Nanobody variants designed against glyoxalase

Target, glyoxalase: MSTDGIQGFCVETRNYGATAAFWRSFGFRAVLETDHGSGQWQHPAGGPYVFIVERHDGDPRTYPVLGVPDAAAFSPAREPDFAQPFTPQHWGVTQAFVRDPDGRYVSLEAPLPEGAGAGHGGHGGPSGASAHQGSGHHA

Starting nanobody, numbered sequentially along the chain: EVQLVESGGGLVQPGGSLTLSCAASGFTFSNATLAWYRQAPGKKRELVAYIGPDGEKMYMKSVKGRFTISRDNAKNSVYLQMNSLRAEDTAVYYCAAIDLALATKYWGQGTLVTVSS

Predicted starting complex, target first:
Amino acid sequence: MSTDGIQGFCVETRNYGATAAFWRSFGFRAVLETDHGSGQWQHPAGGPYVFIVERHDGDPRTYPVLGVPDAAAFSPAREPDFAQPFTPQHWGVTQAFVRDPDGRYVSLEAPLPEGAGAGHGGHGGPSGASAHQGSGHHA
Amino acid sequence: EVQLVESGGGLVQPGGSLTLSCAASGFTFSNATLAWYRQAPGKKRELVAYIGPDGEKMYMKSVKGRFTISRDNAKNSVYLQMNSLRAEDTAVYYCAAIDLALATKYWGQGTLVTVSS
């Protein structure tokens, strides 16, 4: 078992407001926003999200975010070129970065395990549309 | 043992206000991200707001400007001040904590908020 496909894209920008207006002009709407120049945007017609994040160093990148159902069971057909191994993130996922053959980053995100004693009515929790503060602003 | 206990839910009229509280124990509260989620009948649970250990905040767009998340590290508590409540805010509200040291997400039991005339 490998991935659940593209969940969204991270879009880095030097100007959050201007980039948000661009995506709004194509029908995307903010569903979550931070107090510091980032937000998750989704189209009412469905499809993957766009996470816009302001970053002022280096060239802004765009990279896809692939869902991984279970990081511990992650077993792709070929060993990836990891730029960062799966690392717990404060917004509720464990995140890895891999490089494609041209060196482009792809983010892999899996849910964090849920703790014992949590009263969760038997569903997998609210993972997919969770806030993605995973600003891949490092290289 | 990690525990998150929500309180402050209830019945309120449209335009009213409520404050939700969540008391936490069993982890290092000051290092965790705290969040409020909600689940309306027949809908998926959705993130409402979170607050990081450094005070960084994120809000659902439909609540930004009406809801305020805050934390009190001395009391191991996270709060959601909900103002200008609307019928669509009716849901069970859940406290959640993300503990990086344990690499684990924890949930509370939920508190019901009903906005109805």

All structures and outcomes described here are computed predictions, and none has been measured in an experiment.

The first variant combines the binder edits T33Q and Y106L and ranks far lower than the starting design, which remains the incumbent. Binder T33, in CDR1, hydrogen bonds to both the side chain and the backbone of target H90, while binder Y106, in CDR3, rests against target G115. Glutamine may be too long to reproduce the threonine's bonds, but the variant cannot be placed reliably on the target, so its contacts are unknown.

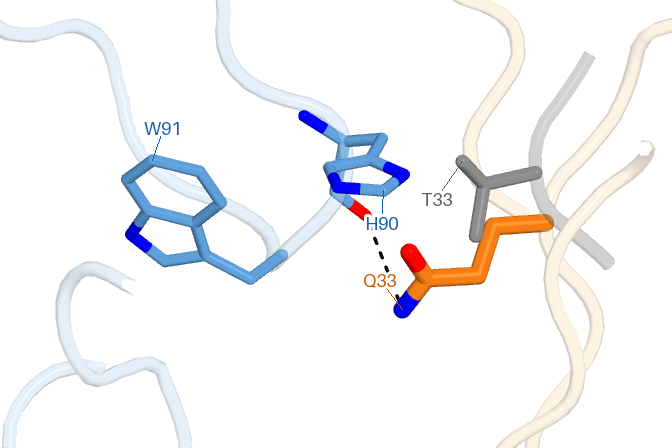
T33Q beside target H90 and W91, with the old side chain in gray, the new one in orange and target residues in blue. Each close-up shows one of several predicted models, with close polar atoms joined by dashes; some don't hold up in repeat predictions, and the text doesn't count them.

L100N with K105Y, both in CDR3, is computed to be strongly unfavorable. In the incumbent, L100 lies across target P88, Q89 and H90, and the K105 backbone pairs with that of target P113 and G115. No dependable binding mode emerges for the variant, possibly because polar asparagine is a poor substitute for leucine against a proline ring.

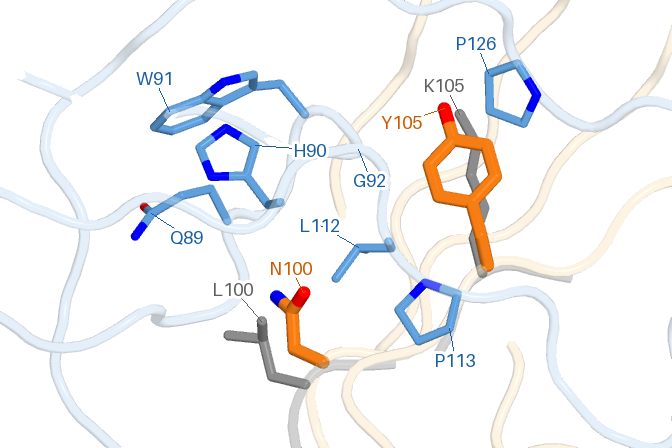
L100N and K105Y near target Q89, H90, W91 and P113.

A variant carrying E56F and A103L ranks far worse. Binder E56, in CDR2, touches and hydrogen bonds to target H36, and binder A103 sits against target P88. Both replacements add bulk, and phenylalanine cannot form that bond. Either change could matter, as the model settles on no clear arrangement.

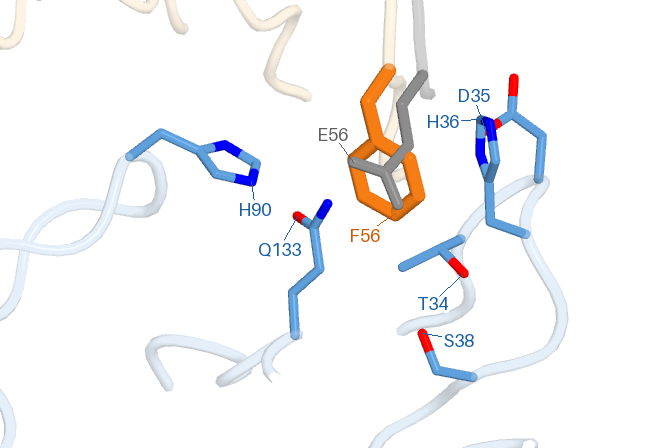
E56F with target T34, D35, H36 and Q133.

M58L with L102T ranks higher and becomes the incumbent. Binder M58, in CDR2, contacts target L32, E33, T34, F51 and A131, and leucine retains all but F51. Position 102, in CDR3, has no persistent contact before or after. Elsewhere, binder R45 now meets target H123 and binder Y50 meets target W91. Leucine may fill this partly nonpolar patch with less flexibility than methionine, although the effects of the two edits cannot be separated.

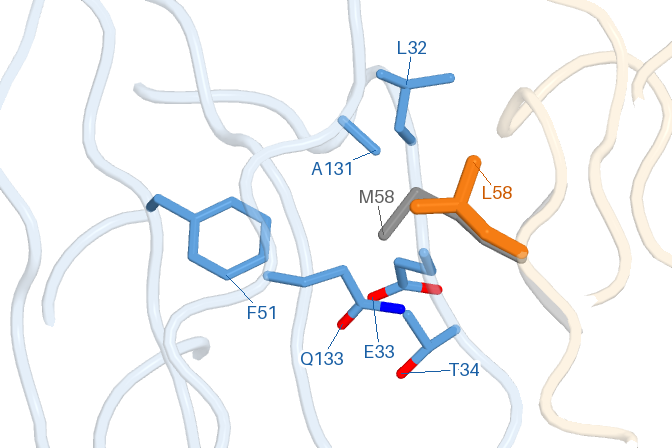
M58L among target L32, E33, T34, F51 and A131.

Against this new incumbent, L58K with K105F is predicted to be very harmful. Lysine brings a charge to the position that leans on target L32 and A131, a plausible cost. Binder K105 bonds through its backbone, which phenylalanine could in principle also do, but the modelled complex is too uncertain to show whether it does.

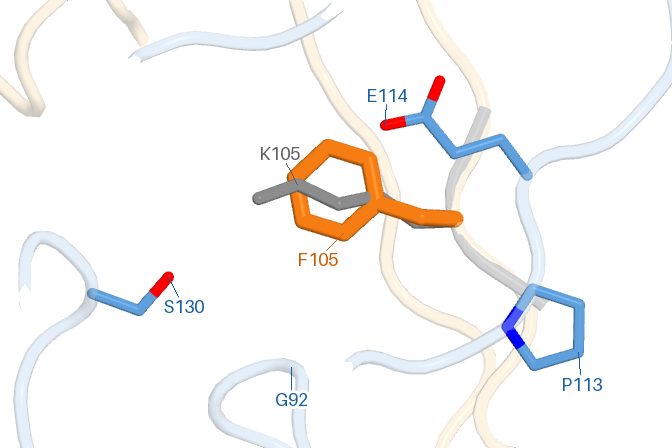
K105F, overlaid on the incumbent's pose, near target G92, P113 and E114.

The Y50H and L58I variant is expected to be a weaker binder. In CDR2, H50 keeps the tyrosine's contact with target W91 but loses target A131 and the hydrogen bond to target Q133. I58 holds only target T34, and binder E56 and K64 lose their links to target Q133 and E33, respectively. A smaller ring and a side chain that branches nearer the backbone seem to cover this surface less well.

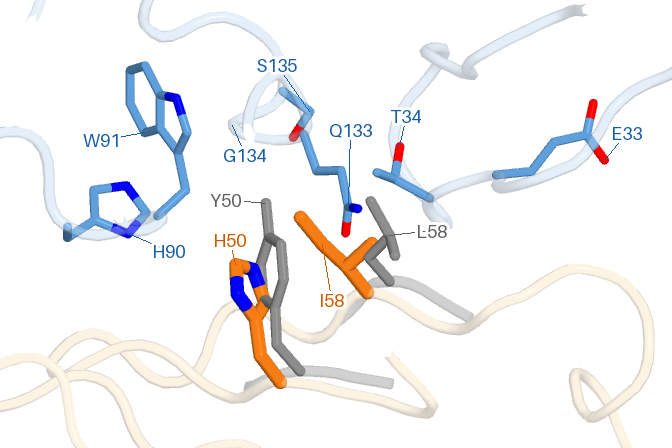
Y50H and L58I with target E33, T34, W91 and Q133.

Pairing T33V with K105E gives a variant that ranks far lower. Valine has threonine's shape but lacks the hydroxyl for bonding to target H90, while glutamate reverses the charge at binder position 105, close to target E114. Without a trustworthy pose, both explanations remain conjecture.

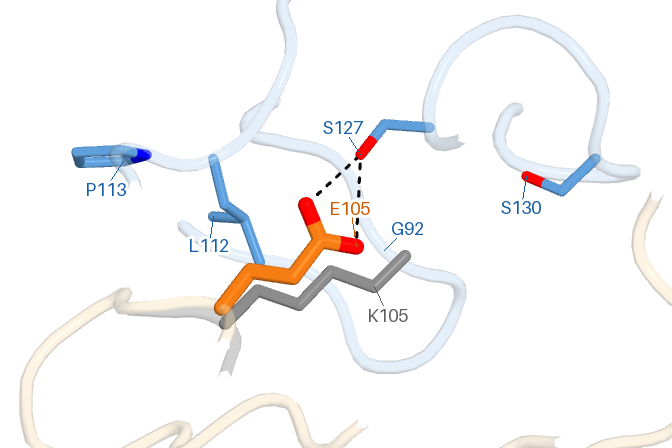
K105E near target G92, L112, P113 and S130.

The adjacent CDR2 edits K57Q and L58I are computed to be unfavorable. The backbone of binder K57 hydrogen bonds to target D35, whereas Q57 makes no lasting contact. I58 keeps target L32 and T34 but trades target E33 and A131 for H132. Binder T33 also loses a bond to target H90, and binder R45 and Y50 lose contacts, suggesting a shift that extends beyond the edited site.

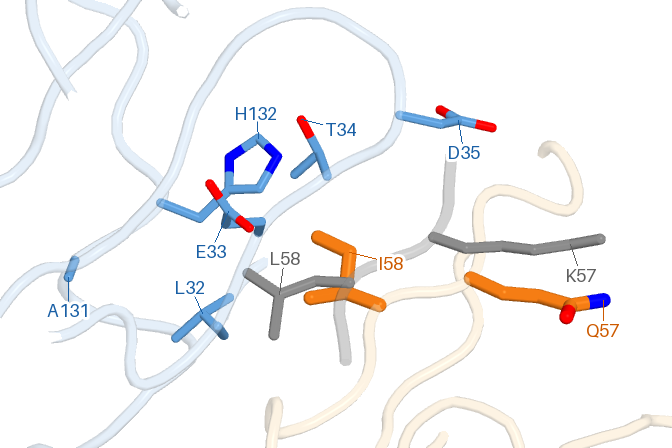
K57Q and L58I alongside target L32, T34, D35 and H132.

T33A with I98F ranks far worse than the incumbent. Both binder positions face target H90, T33 through hydrogen bonds and I98, in CDR3, through packing that extends to target G92. Alanine removes the hydroxyl and phenylalanine may crowd this target loop, though the variant's placement is unresolved.

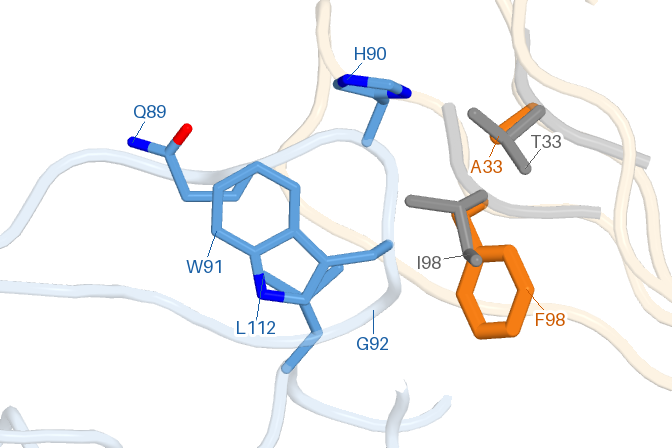
T33A and I98F around target H90, W91 and G92.

T33P together with Y106R is predicted to be severely harmful. Proline offers no hydroxyl to target H90 and constrains the CDR1 backbone, while arginine replaces the flat ring lying on target G115 with a flexible, charged chain. The prediction gives no credible complex in which to distinguish these effects.

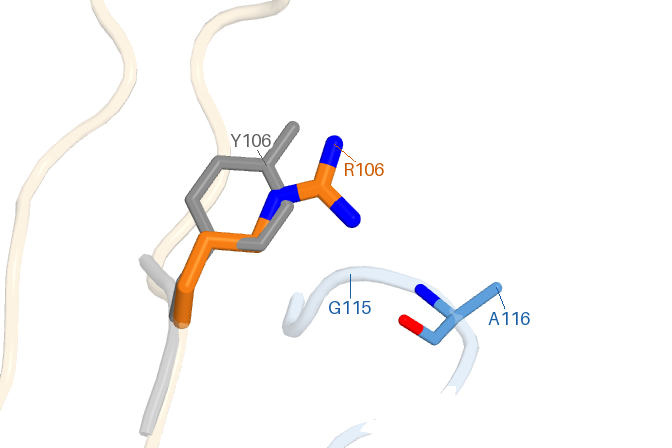
Y106R next to target G115 and A116.

With T33I and Y50F, the nanobody is expected to be a much weaker binder. Each edit deletes a hydroxyl, one bonded in the incumbent to target H90 and the other to target Q133. The new contacts cannot be determined, but the result suggests that nonpolar groups of similar size are insufficient at one or both sites.

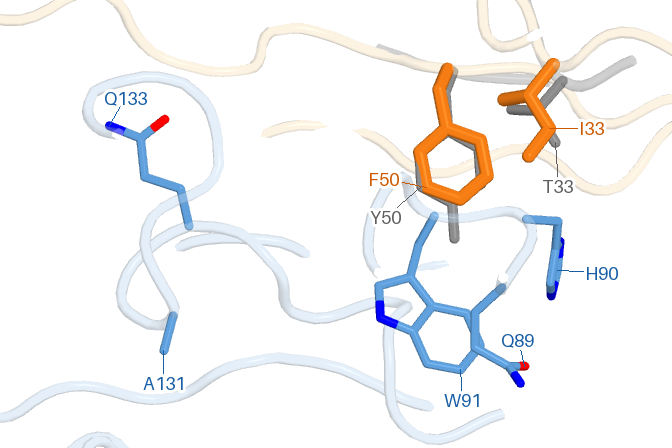
T33I and Y50F with target H90, W91, A131 and Q133.

F29I with E56D ranks lower. Binder position 29, in CDR1, has no stable target contact with either side chain. D56 still touches target H36 but lacks the glutamate's hydrogen bond to target Q133, consistent with its shorter reach. Binder L47 gains target A129 as binder R45 loses target H123. An effect of F29I on the shape of CDR1 is also possible.

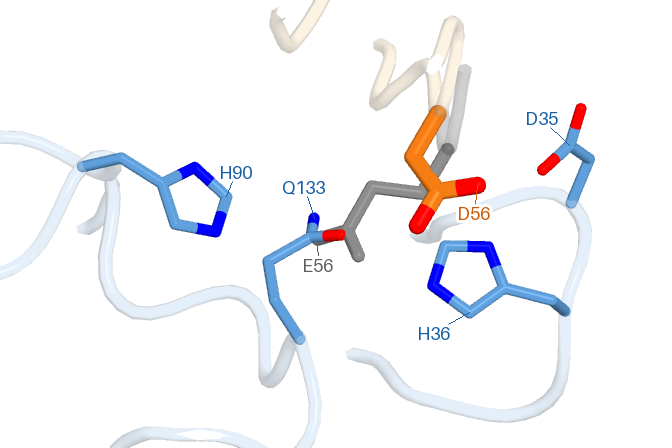
E56D near target D35, H36 and Q133.

The combination of G55P and L58H is computed to be highly unfavorable. Binder G55 only grazes target D35, but glycine permits turn geometries that proline forbids. Histidine, meanwhile, puts a polar ring where leucine meets target L32 and A131. Either might disturb CDR2, and no well-defined pose is obtained.

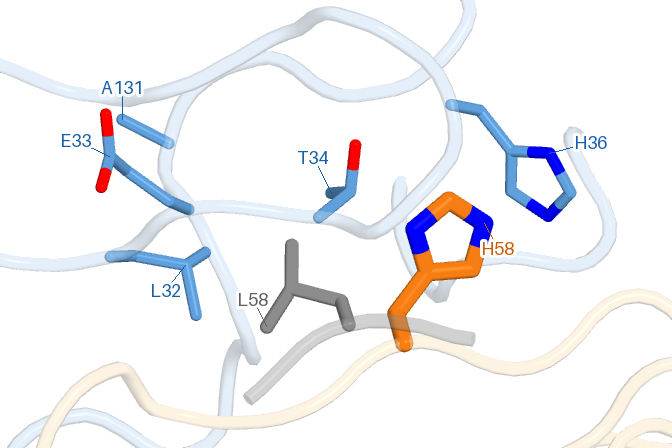
L58H among target L32, E33, T34 and A131.

L34M with Y59R is predicted to be helpful, and both edits pass into the incumbent. Binder position 34, in CDR1, makes no sustained target contact in either form. R59 preserves the backbone pairing with target E33 and adds a side-chain hydrogen bond to that residue's backbone. Binder E56 loses its bond to target Q133, and binder K64 its salt bridge to target E33, so neither appears essential. A positive side chain may suit this acidic stretch of the target, but M34 could also contribute indirectly.

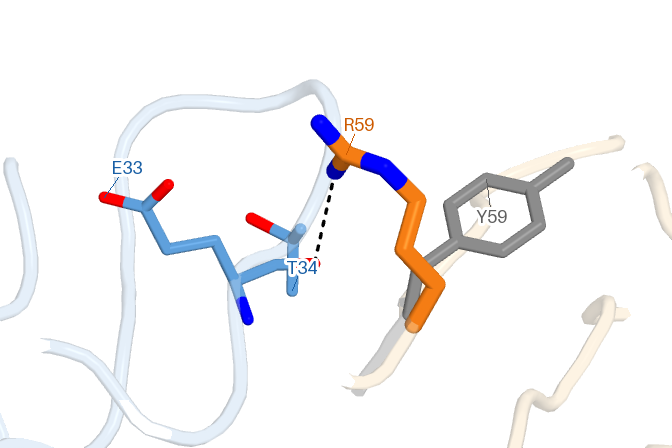
Y59R beside target E33 and T34.

E56A with T104I ranks far lower than the updated incumbent. Where binder E56 rests on target H36, alanine only brushes target D35 and H36. I104 touches target E114 as threonine does. Binder G108 gains a backbone bond to target H120, but binder T33 and I98 each lose an interaction with target H90, and binder R59 loses its added bond. The looser hold around target H36 and H90 may explain the drop.

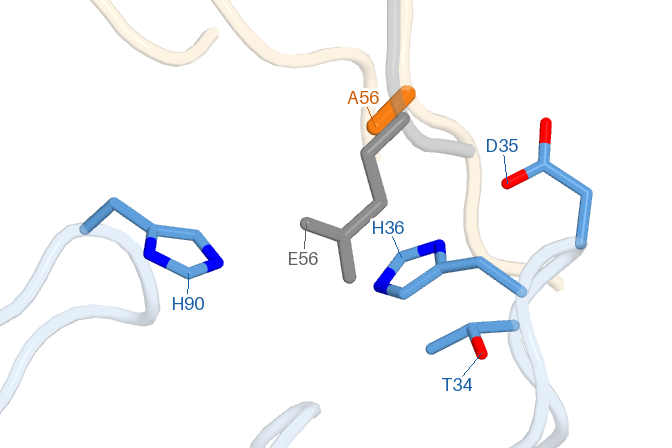
E56A with target T34, D35, H36 and H90.

L58S, combined with the reversion R59Y, is expected to give a much weaker binder. Serine reaches only target T34, giving up leucine's contacts with target L32 and E33. Tyrosine keeps the backbone pairing with target E33 but not arginine's extra bond. The salt bridge from binder K64 to target E33 returns, apparently without compensating for these losses.

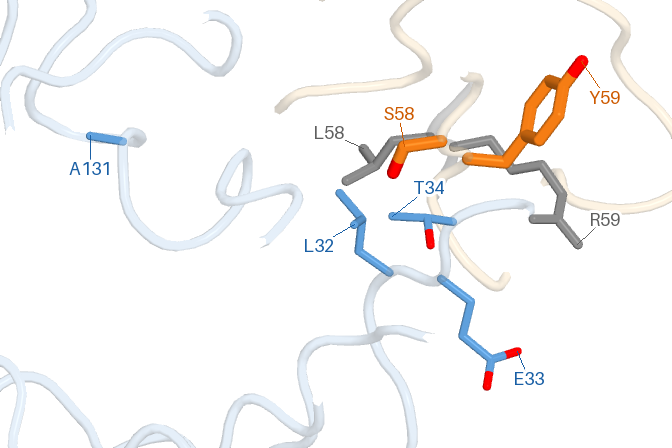
L58S and R59Y along target L32, E33 and T34.

The R59F and Y106P variant ranks far worse. F59 likewise retains only the backbone pairing with target E33. P106 still touches target G115, but binder K105 loses its backbone bond to that glycine, and binder T104 slips from target E114 to G115. Proline plausibly distorts this part of CDR3. A restored salt bridge from binder K64 and a contact between binder I98 and target W91 do not rescue the variant.

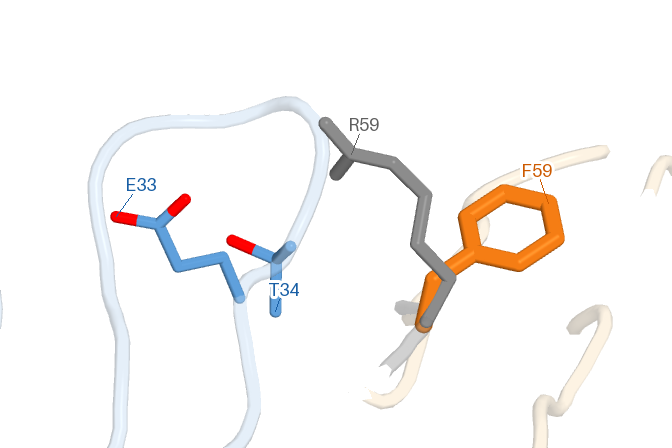
R59F next to target E33 and T34.

G52A with I98V is computed to be favorable, and the variant becomes the incumbent. In CDR2, A52 makes a glancing contact with target H90, where glycine has no steady one, and V98 keeps isoleucine's contacts with target H90 and G92. Binder T33 gains packing against target H90 while losing its bond to that residue's backbone. Binder E56 gains target T34, and binder R59 loses its extra bond. Adding a carbon at one site and removing one at the other may improve the fit around the histidine, but these mixed changes do not clearly explain the gain.

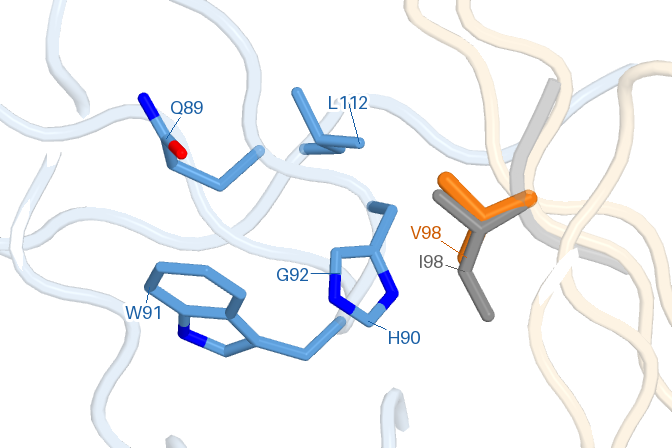
I98V near target Q89, H90, W91 and G92.

This incumbent is the best design overall. It carries L34M, G52A, M58L, Y59R, I98V and L102T, ranks far higher than the starting nanobody, and has a confidently predicted interface.

Final sequence: EVQLVESGGGLVQPGGSLTLSCAASGFTFSNATMAWYRQAPGKKRELVAYIAPDGEKLRMKSVKGRFTISRDNAKNSVYLQMNSLRAEDTAVYYCAAVDLATATKYWGQGTLVTVSS

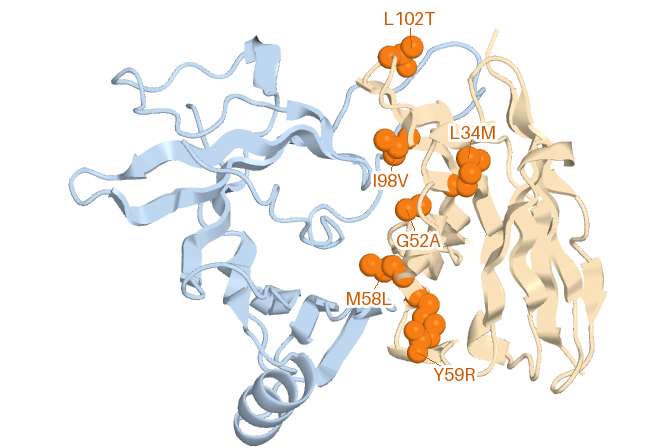
The final complex, with the target in pale blue, the binder in pale orange and side chains that differ from the start as orange spheres.

The predictions favor a binder that engages three stretches of glyoxalase. Along target A30 to H36, binder K57, R59 and K61 pair backbone to backbone with target D35, E33 and V31, and K61 adds a salt bridge to E33. Here the better designs have leucine at binder position 58, arginine at 59 and glutamate at 56. Around target P88 to G92, they keep threonine at binder position 33 to hydrogen bond with H90, tyrosine at 50, and small to medium nonpolar side chains at 52, 98, 100 and 103. At target P113 to G115, they preserve the backbone bonds of binder K105, flanked by T104, Y106 and W107.

Because every variant carries paired edits, preferences at single positions are inferences. With that limit, the predictions argue against replacing binder T33 or K105, against isoleucine or a polar or charged residue at 58, against shortening E56, against bulkier groups at 56, 98 or 103, and against proline at 55 or 106. They favor modest side-chain adjustments that leave the backbone pairing and the contacts around target H90 in place.